The target is a DUF2461 domain-containing protein from Bacteroidota, shown here as what may be a single domain. Its binding site is made largely of loops, edged by helices, and mixes aromatic side chains with charged ones, many of them basic.

Target sequence: MLQIKTLEFLKSLSQNNDKTWFDAHRNEYAQAKNDFELFVSRVLEGLADIDSSLAEVKAKDCIFRIFRDVRFSKDKTPYKTHFGAYLSRGGRKFFGAGYYLHIEADGKSIGGGGLWMPESALLKKVRQEIDYNFEAFQSIIQAHSFKKYFPAFEGEKLKSLPQGYTADNPAIEYLKLKNFATVSHLPDQTLTSEKCLHTYLEIFSALKPLVDFLNKALD

The binder is a nanobody, numbered sequentially along its chain, and it starts as: QVQLQESGGGLVQAGGSLRLSCAVSGSDLILRTAGWYRQAPGKQREFVASITDDGVIYYRDSVKGRFTISRDNAKNTVYLQMNSLKPEDTAVYYCNALMTTEDDEEVDYEYWGQGTQVTVSS

Predicted structure:
Amino acid sequence: MLQIKTLEFLKSLSQNNDKTWFDAHRNEYAQAKNDFELFVSRVLEGLADIDSSLAEVKAKDCIFRIFRDVRFSKDKTPYKTHFGAYLSRGGRKFFGAGYYLHIEADGKSIGGGGLWMPESALLKKVRQEIDYNFEAFQSIIQAHSFKKYFPAFEGEKLKSLPQGYTADNPAIEYLKLKNFATVSHLPDQTLTSEKCLHTYLEIFSALKPLVDFLNKALD
Amino acid sequence: QVQLQESGGGLVQAGGSLRLSCAVSGSDLILRTAGWYRQAPGKQREFVASITDDGVIYYRDSVKGRFTISRDNAKNTVYLQMNSLKPEDTAVYYCNALMTTEDDEEVDYEYWGQGTQVTVSS
């Protein structure tokens, strides 16, 4: 489980998102980050039993920085108000599908994953796999365990048909996807409870068939 | 020594497409944000698109919907798919990389590529 002070830090940061405040609270940040890193390590240990490709992955290789690049944003707040980790065989550098863990105050925490913002060559491979193996893809996303946690894919679709596919293709609504990522939301009280780790591992276990399908397509 | 190598530029007819690539090599630093700028003759360099390591994307308004930025973190490579090209897109396109250490320092190091020419004929 996560310490309550980790969520309290993220809440306070969201309310005081400036460098002066952050510098004055760097000790609280360091404690919250260490708590998150230890939690990610526990998740990786449990996830390695579910997905053996993660057996050698270290938490440090999965965790994103808290510092924002605000140069092009209308929102100039310098810090993210969450801790995030991308859990995959290459950590956050892996180009394929993986698991996403996101801790944020006020009920905004997420568990999920898939394939986010794939470049065009990878997107083409995924579309080919879905088209060729549509019955298998449907079995994955229509399974009770999947639907329990994942009501819809995230992000926008193409408005037009993807190149090389027709409107009568039985998979067409999935072929229009630009992302193959999906999430489940977690309440704050789950994160600070004994159920936290188990809940994330259940979510990731439910997601694993999709992660496997997507990564097979990219091989 | 950090090096940014752009490729994929060239001459194309209006309405055509090009795909730019920028490979980042020669560093232990983490590629945090990668992006593209462009400079037409006699004009100032202008932002085109950027993508962070956690998937946050920005576009210049004039290219939104026509250009798509993406990255492959395993190869430290950023891509710009340019569709529906117009003569006003003619410029030298520069790769920009914001790099950082593995620790929690707020310091970022900015690097620029040498540029690749994109010419869109009417």

All structures and binding effects described here come from computation, and none has been measured. Each trial alters the incumbent, the best design so far, and is compared with it.

Trial 1. What happens when the starting nanobody takes G55I in CDR2, with D103E and E105Q in CDR3?

Result: The combination is predicted to boost binding and becomes the incumbent. Glycine 55 only grazes the target's W116 and M117, whereas isoleucine packs against both. Q105 keeps the backbone hydrogen bond to target R65 and also packs against that residue. Position 103 makes no lasting contact in either form. Added packing is a plausible cause, but the credit cannot be divided among the substitutions.

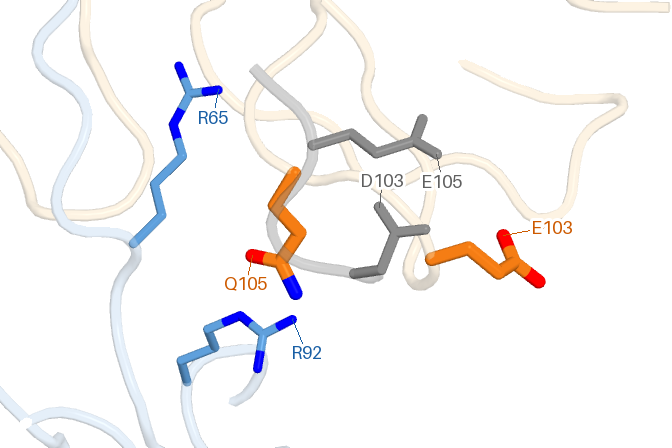
E105Q and D103E with target R65 and R92, the old binder overlaid on the new pose, with old side chains gray, new ones orange and target residues blue. Here and below, any dashes link polar atoms that lie close in one sampled model; the description keeps to bonds found in a majority of the models.

Trial 2. How does the design fare with I30Y in CDR1, plus L98W and E106W in CDR3?

Result: It is predicted to bind far worse, and the incumbent stays. Y30 packs on target K93, and W98 lies against R71 as leucine did. W106 keeps contact with target F67 and reaches Y79, but gives up a salt bridge to R26. The binder's N73 also loses its hydrogen bond to the R92 backbone. The new rings may not repay the lost polar contacts, though no single substitution can be blamed.

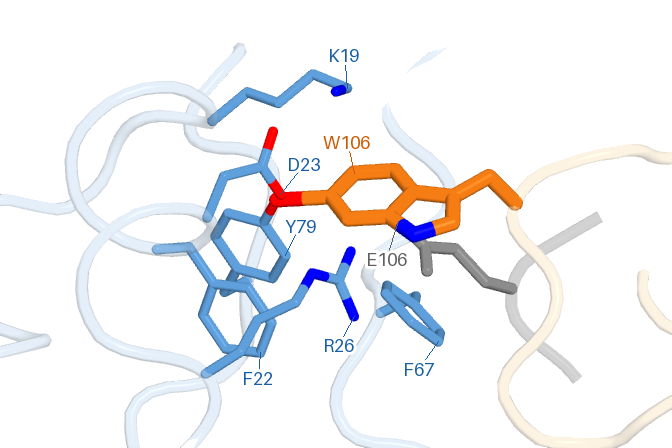
E106W with target K19, F22, D23, R26, F67 and Y79.

Trial 3. What follows from I30L in CDR1, together with I57K and Y58T in CDR2?

Result: The modelled interface deteriorates sharply, so the set is dropped. L30 remains marginal, and K57 still packs on target M117. The clearest local change is at 58, where tyrosine rests on target F72 and S73 but the shorter threonine hardly reaches F72. The binder's framework also loses hydrogen bonds to the backbone of R92 and K93. Losing the ring is a likely contributor, although it is not tested alone.

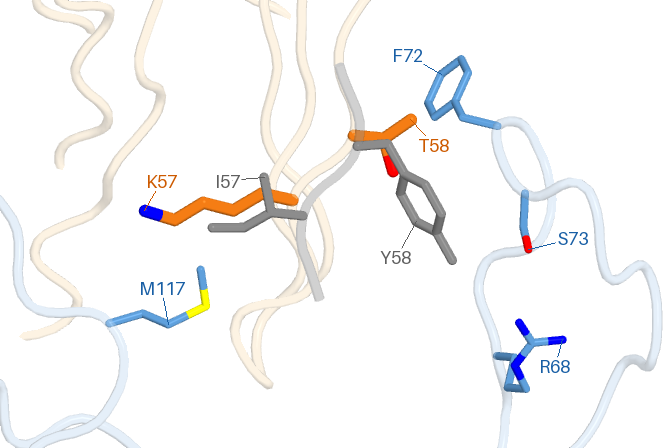
Y58T and I57K with target R68, F72, S73 and M117.

Trial 4. What does R32W in CDR1 do by itself?

Result: This substitution is expected to help, and it joins the incumbent. Arginine packs on target R65 but holds a positive charge near both R65 and R92. Tryptophan removes that charge and spreads across R65, F67, R68 and D69. Relief of repulsion and broader packing probably both matter. Elsewhere the binder's D53 gains contact with target F64, while A74 trades a backbone hydrogen bond to K93 for packing on F95.

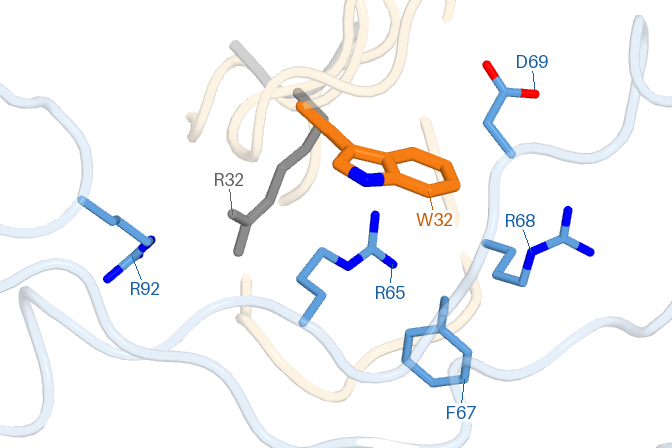
R32W with target R65, F67, R68, D69 and R92.

Trial 5. How do W32H in CDR1 and the CDR3 substitutions L98D and Q105W act together?

Result: They are predicted to diminish binding greatly and are not kept. The smaller histidine packs only on target R65. D98 forms a salt bridge with R71 but sits near the like-charged D69. W105 adds packing on target K33, I63, F64 and R65, while the binder's D104 loses its hold on Y29. Reduced coverage at 32 may be part of the cost, but the effects cannot be separated.

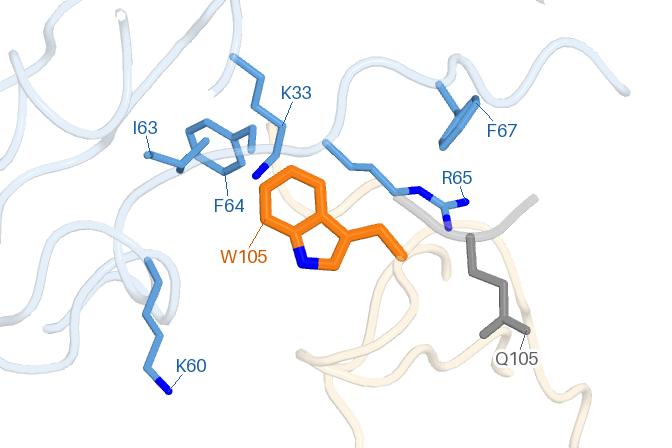
Q105W with target K33, K60, I63, F64, R65 and F67.

Trial 6. What is the effect of D108N in CDR3?

Result: It is predicted to be harmless but brings no clear gain, so the incumbent keeps D108. A hydrogen bond to target R65 replaces the salt bridge, and the binder's Y58 and A74 gain hydrogen bonds to S73 and K93. A neutral polar partner for R65 appears to be enough here.

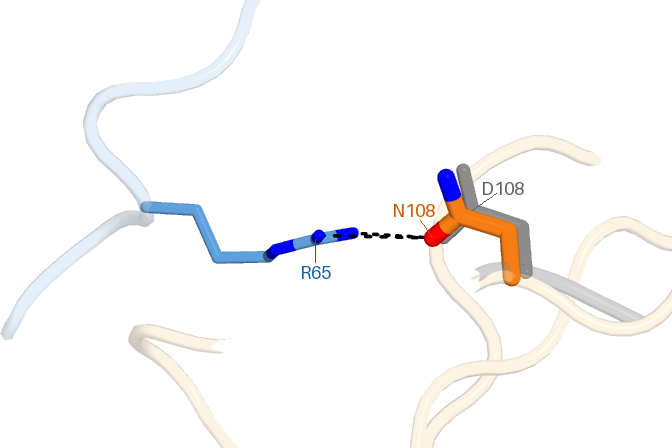
D108N with target R65.

Trial 7. What comes of I55F in CDR2?

Result: The modelled interface improves, and this variant becomes the incumbent. Phenylalanine keeps isoleucine's contacts with target W116 and M117 and extends to F94. A larger, flat hydrophobic side chain probably covers this cluster of aromatic and methionine residues more fully.

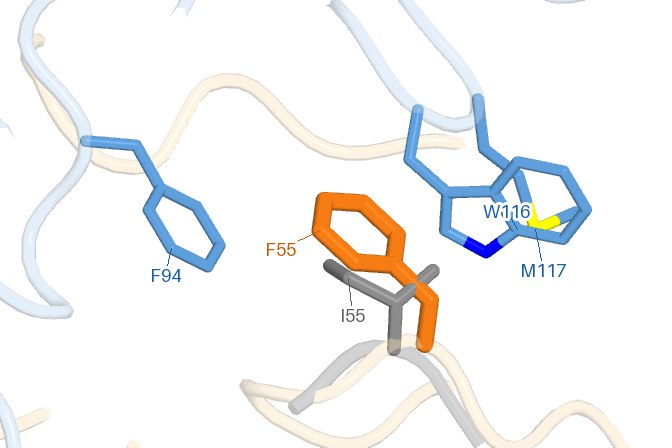
I55F with target F94, W116 and M117.

Trial 8. How does the design respond to E102K in CDR3?

Result: The substitution is expected to hurt badly and is set aside. E102 lies near the target's like-charged D61, so reversing its charge looks attractive, yet the variant has no reliably predicted placement on the target. The contacts do not explain this. One possibility is that lysine is unwelcome on such a basic surface.

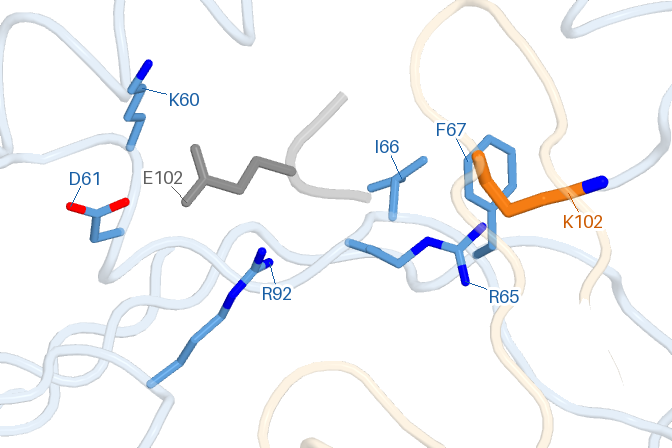
E102K, overlaid on the earlier design's pose, with target K60, D61, R65, I66, F67 and R92.

Trial 9. What happens with T33G in CDR1?

Result: It is predicted to be very harmful, and T33 stays. Threonine hydrogen-bonds to target D69, while glycine only brushes D69 and R71. New polar contacts, from binder D53 to target K80 and from binder N96 to target R71, do not rescue the design. The lost hydrogen bond probably matters, and glycine may also loosen the loop beside W32.

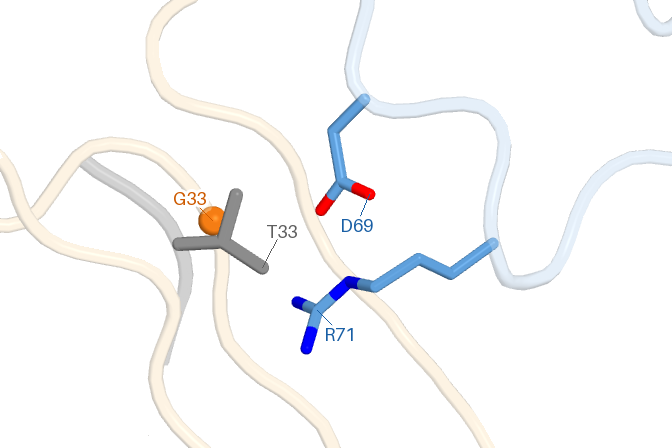
T33G with target D69 and R71.

Trial 10. What do F55K and Y58R in CDR2 do alongside D104Y in CDR3?

Result: The variant is predicted to bind much worse, leaving the incumbent in place. K55 packs on target W116 and M117 and hydrogen-bonds to their backbone, but misses F94. R58 contacts F72 and S73 while bringing positive charge near R68. Y104 barely meets F67, abandoning aspartate's hydrogen bond to Y29 and its packing on Y29 and K33. Any of these changes could contribute.

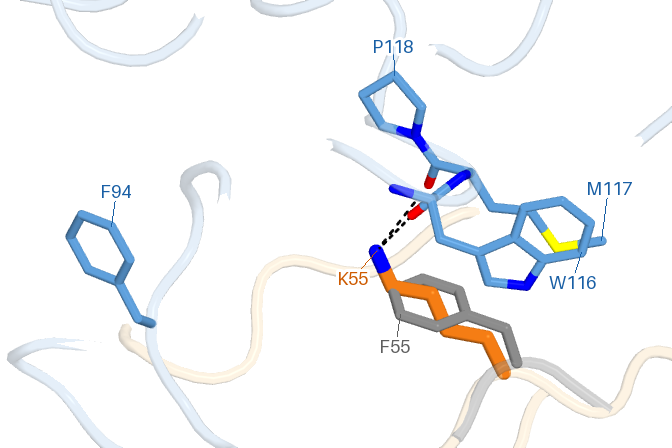
F55K with target F94, W116, M117 and P118.

Trial 11. What is the outcome of D53N in CDR2?

Result: A large loss of binding is predicted, so D53 remains. Aspartate packs on target F64, which asparagine scarcely touches. The whole pose shifts, and the binder's W32 loses its packing on R65, R68 and D69. Because the two side chains are similar in size, the negative charge may help position the binder, though the local contacts do not show how.

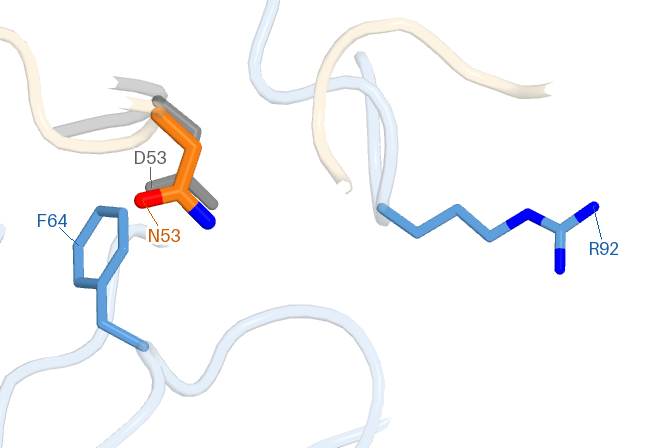
D53N with target F64 and R92.

Trial 12. How does W32D in CDR1 compare with the incumbent?

Result: It is predicted to diminish binding and is not carried forward. Aspartate forms a salt bridge with target R65 but gives up tryptophan's packing along R65, F67, R68 and D69. Broad coverage seems to be worth more here than a complementary charge, which also fits the narrower contacts of arginine and histidine.

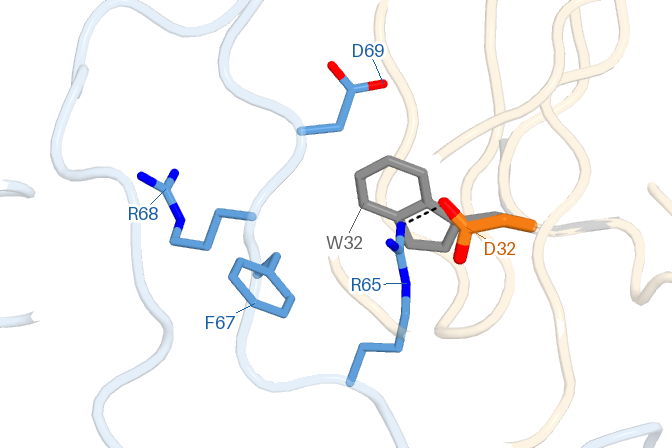
W32D with target R65, F67, R68 and D69.

Trial 13. What does D53I in CDR2 bring?

Result: The modelled interface deteriorates severely, and the incumbent stands. Although hydrophobic, isoleucine makes only glancing contact with target F64 and R65. The pose again shifts and the binder's W32 loses the same packing, a change that a new salt bridge from binder D28 to target K93 does not offset. Since polar and hydrophobic replacements both fare poorly, aspartate itself seems to support the pose.

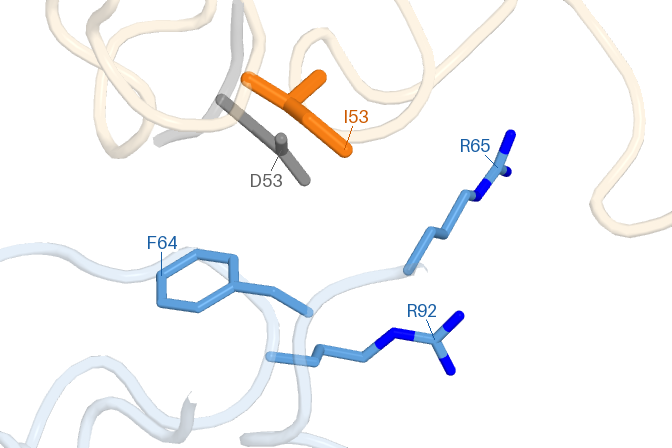
D53I with target F64, R65 and R92.

Trial 14. What results from D28Q in CDR1, with D104W and Q105R in CDR3?

Result: Together they are expected to hurt greatly, and they are discarded. In the incumbent, D28 just grazes target K93, D104 engages Y29 and K33, and Q105 makes a backbone hydrogen bond to R65. The variant cannot be placed with confidence, so its contacts are unknown. Removing acids and adding arginine may suit this basic site poorly, but the cause is unresolved.

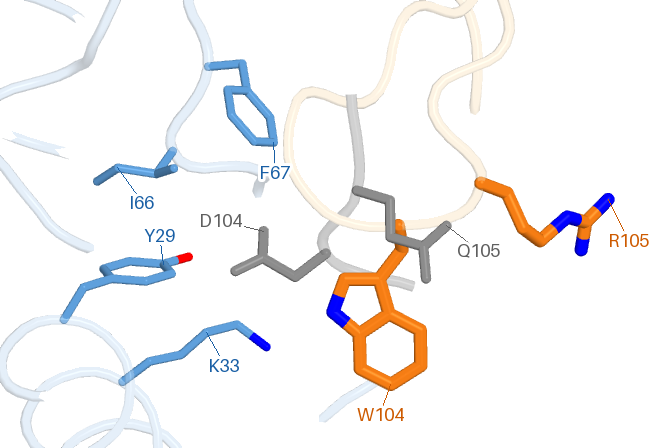
D104W and Q105R, overlaid on the earlier design's pose, with target Y29, K33, I66 and F67.

The best design overall is the one from trial 7, which differs from the start by R32W, G55F, D103E and E105Q. It is predicted to bind far better than the starting nanobody, and its interface is modelled with confidence.

Final sequence: QVQLQESGGGLVQAGGSLRLSCAVSGSDLILWTAGWYRQAPGKQREFVASITDDFVIYYRDSVKGRFTISRDNAKNTVYLQMNSLKPEDTAVYYCNALMTTEEDQEVDYEYWGQGTQVTVSS

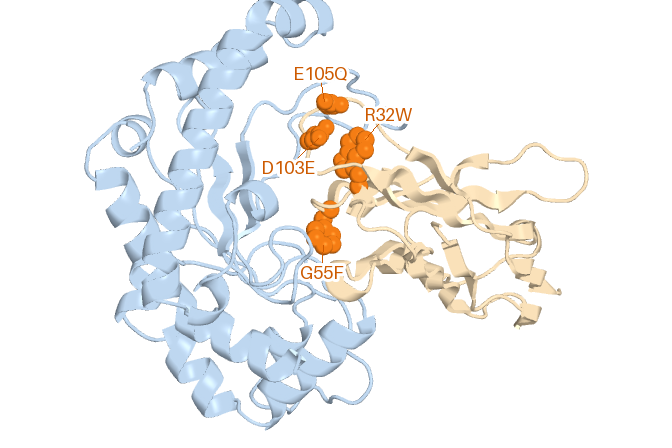
The whole final complex, with the target pale blue, the binder pale orange and the side chains that differ from the start as orange spheres.

For this target, the predictions favor large aromatic side chains at binder positions 32 and 55: tryptophan across target R65, F67, R68 and D69, and phenylalanine against F94, W116 and M117. They also favor keeping T33 as a hydrogen-bond partner for target D69, aspartate at 53 beside F64, and glutamate over lysine at 102. Position 108 accepts either aspartate or asparagine facing R65.

The evidence is weaker for binder Y58 on target F72 and S73, D104 on Y29 and K33, and E106 near K19, R26 and F67, since these change only in combinations, but the predictions lean toward retaining them. The binder's Y37, F47 and S50 around target F72, and its salt bridges from D54 to K80 and R19 to E119, also support the modelled interface, though no trial substitutes them.

The predictions argue against a smaller side chain at 32, glycine at 33 and removal of the acid at 53. They also suggest caution with added lysine or arginine and with extra rings in CDR3, as every variant carrying either is predicted to bind worse.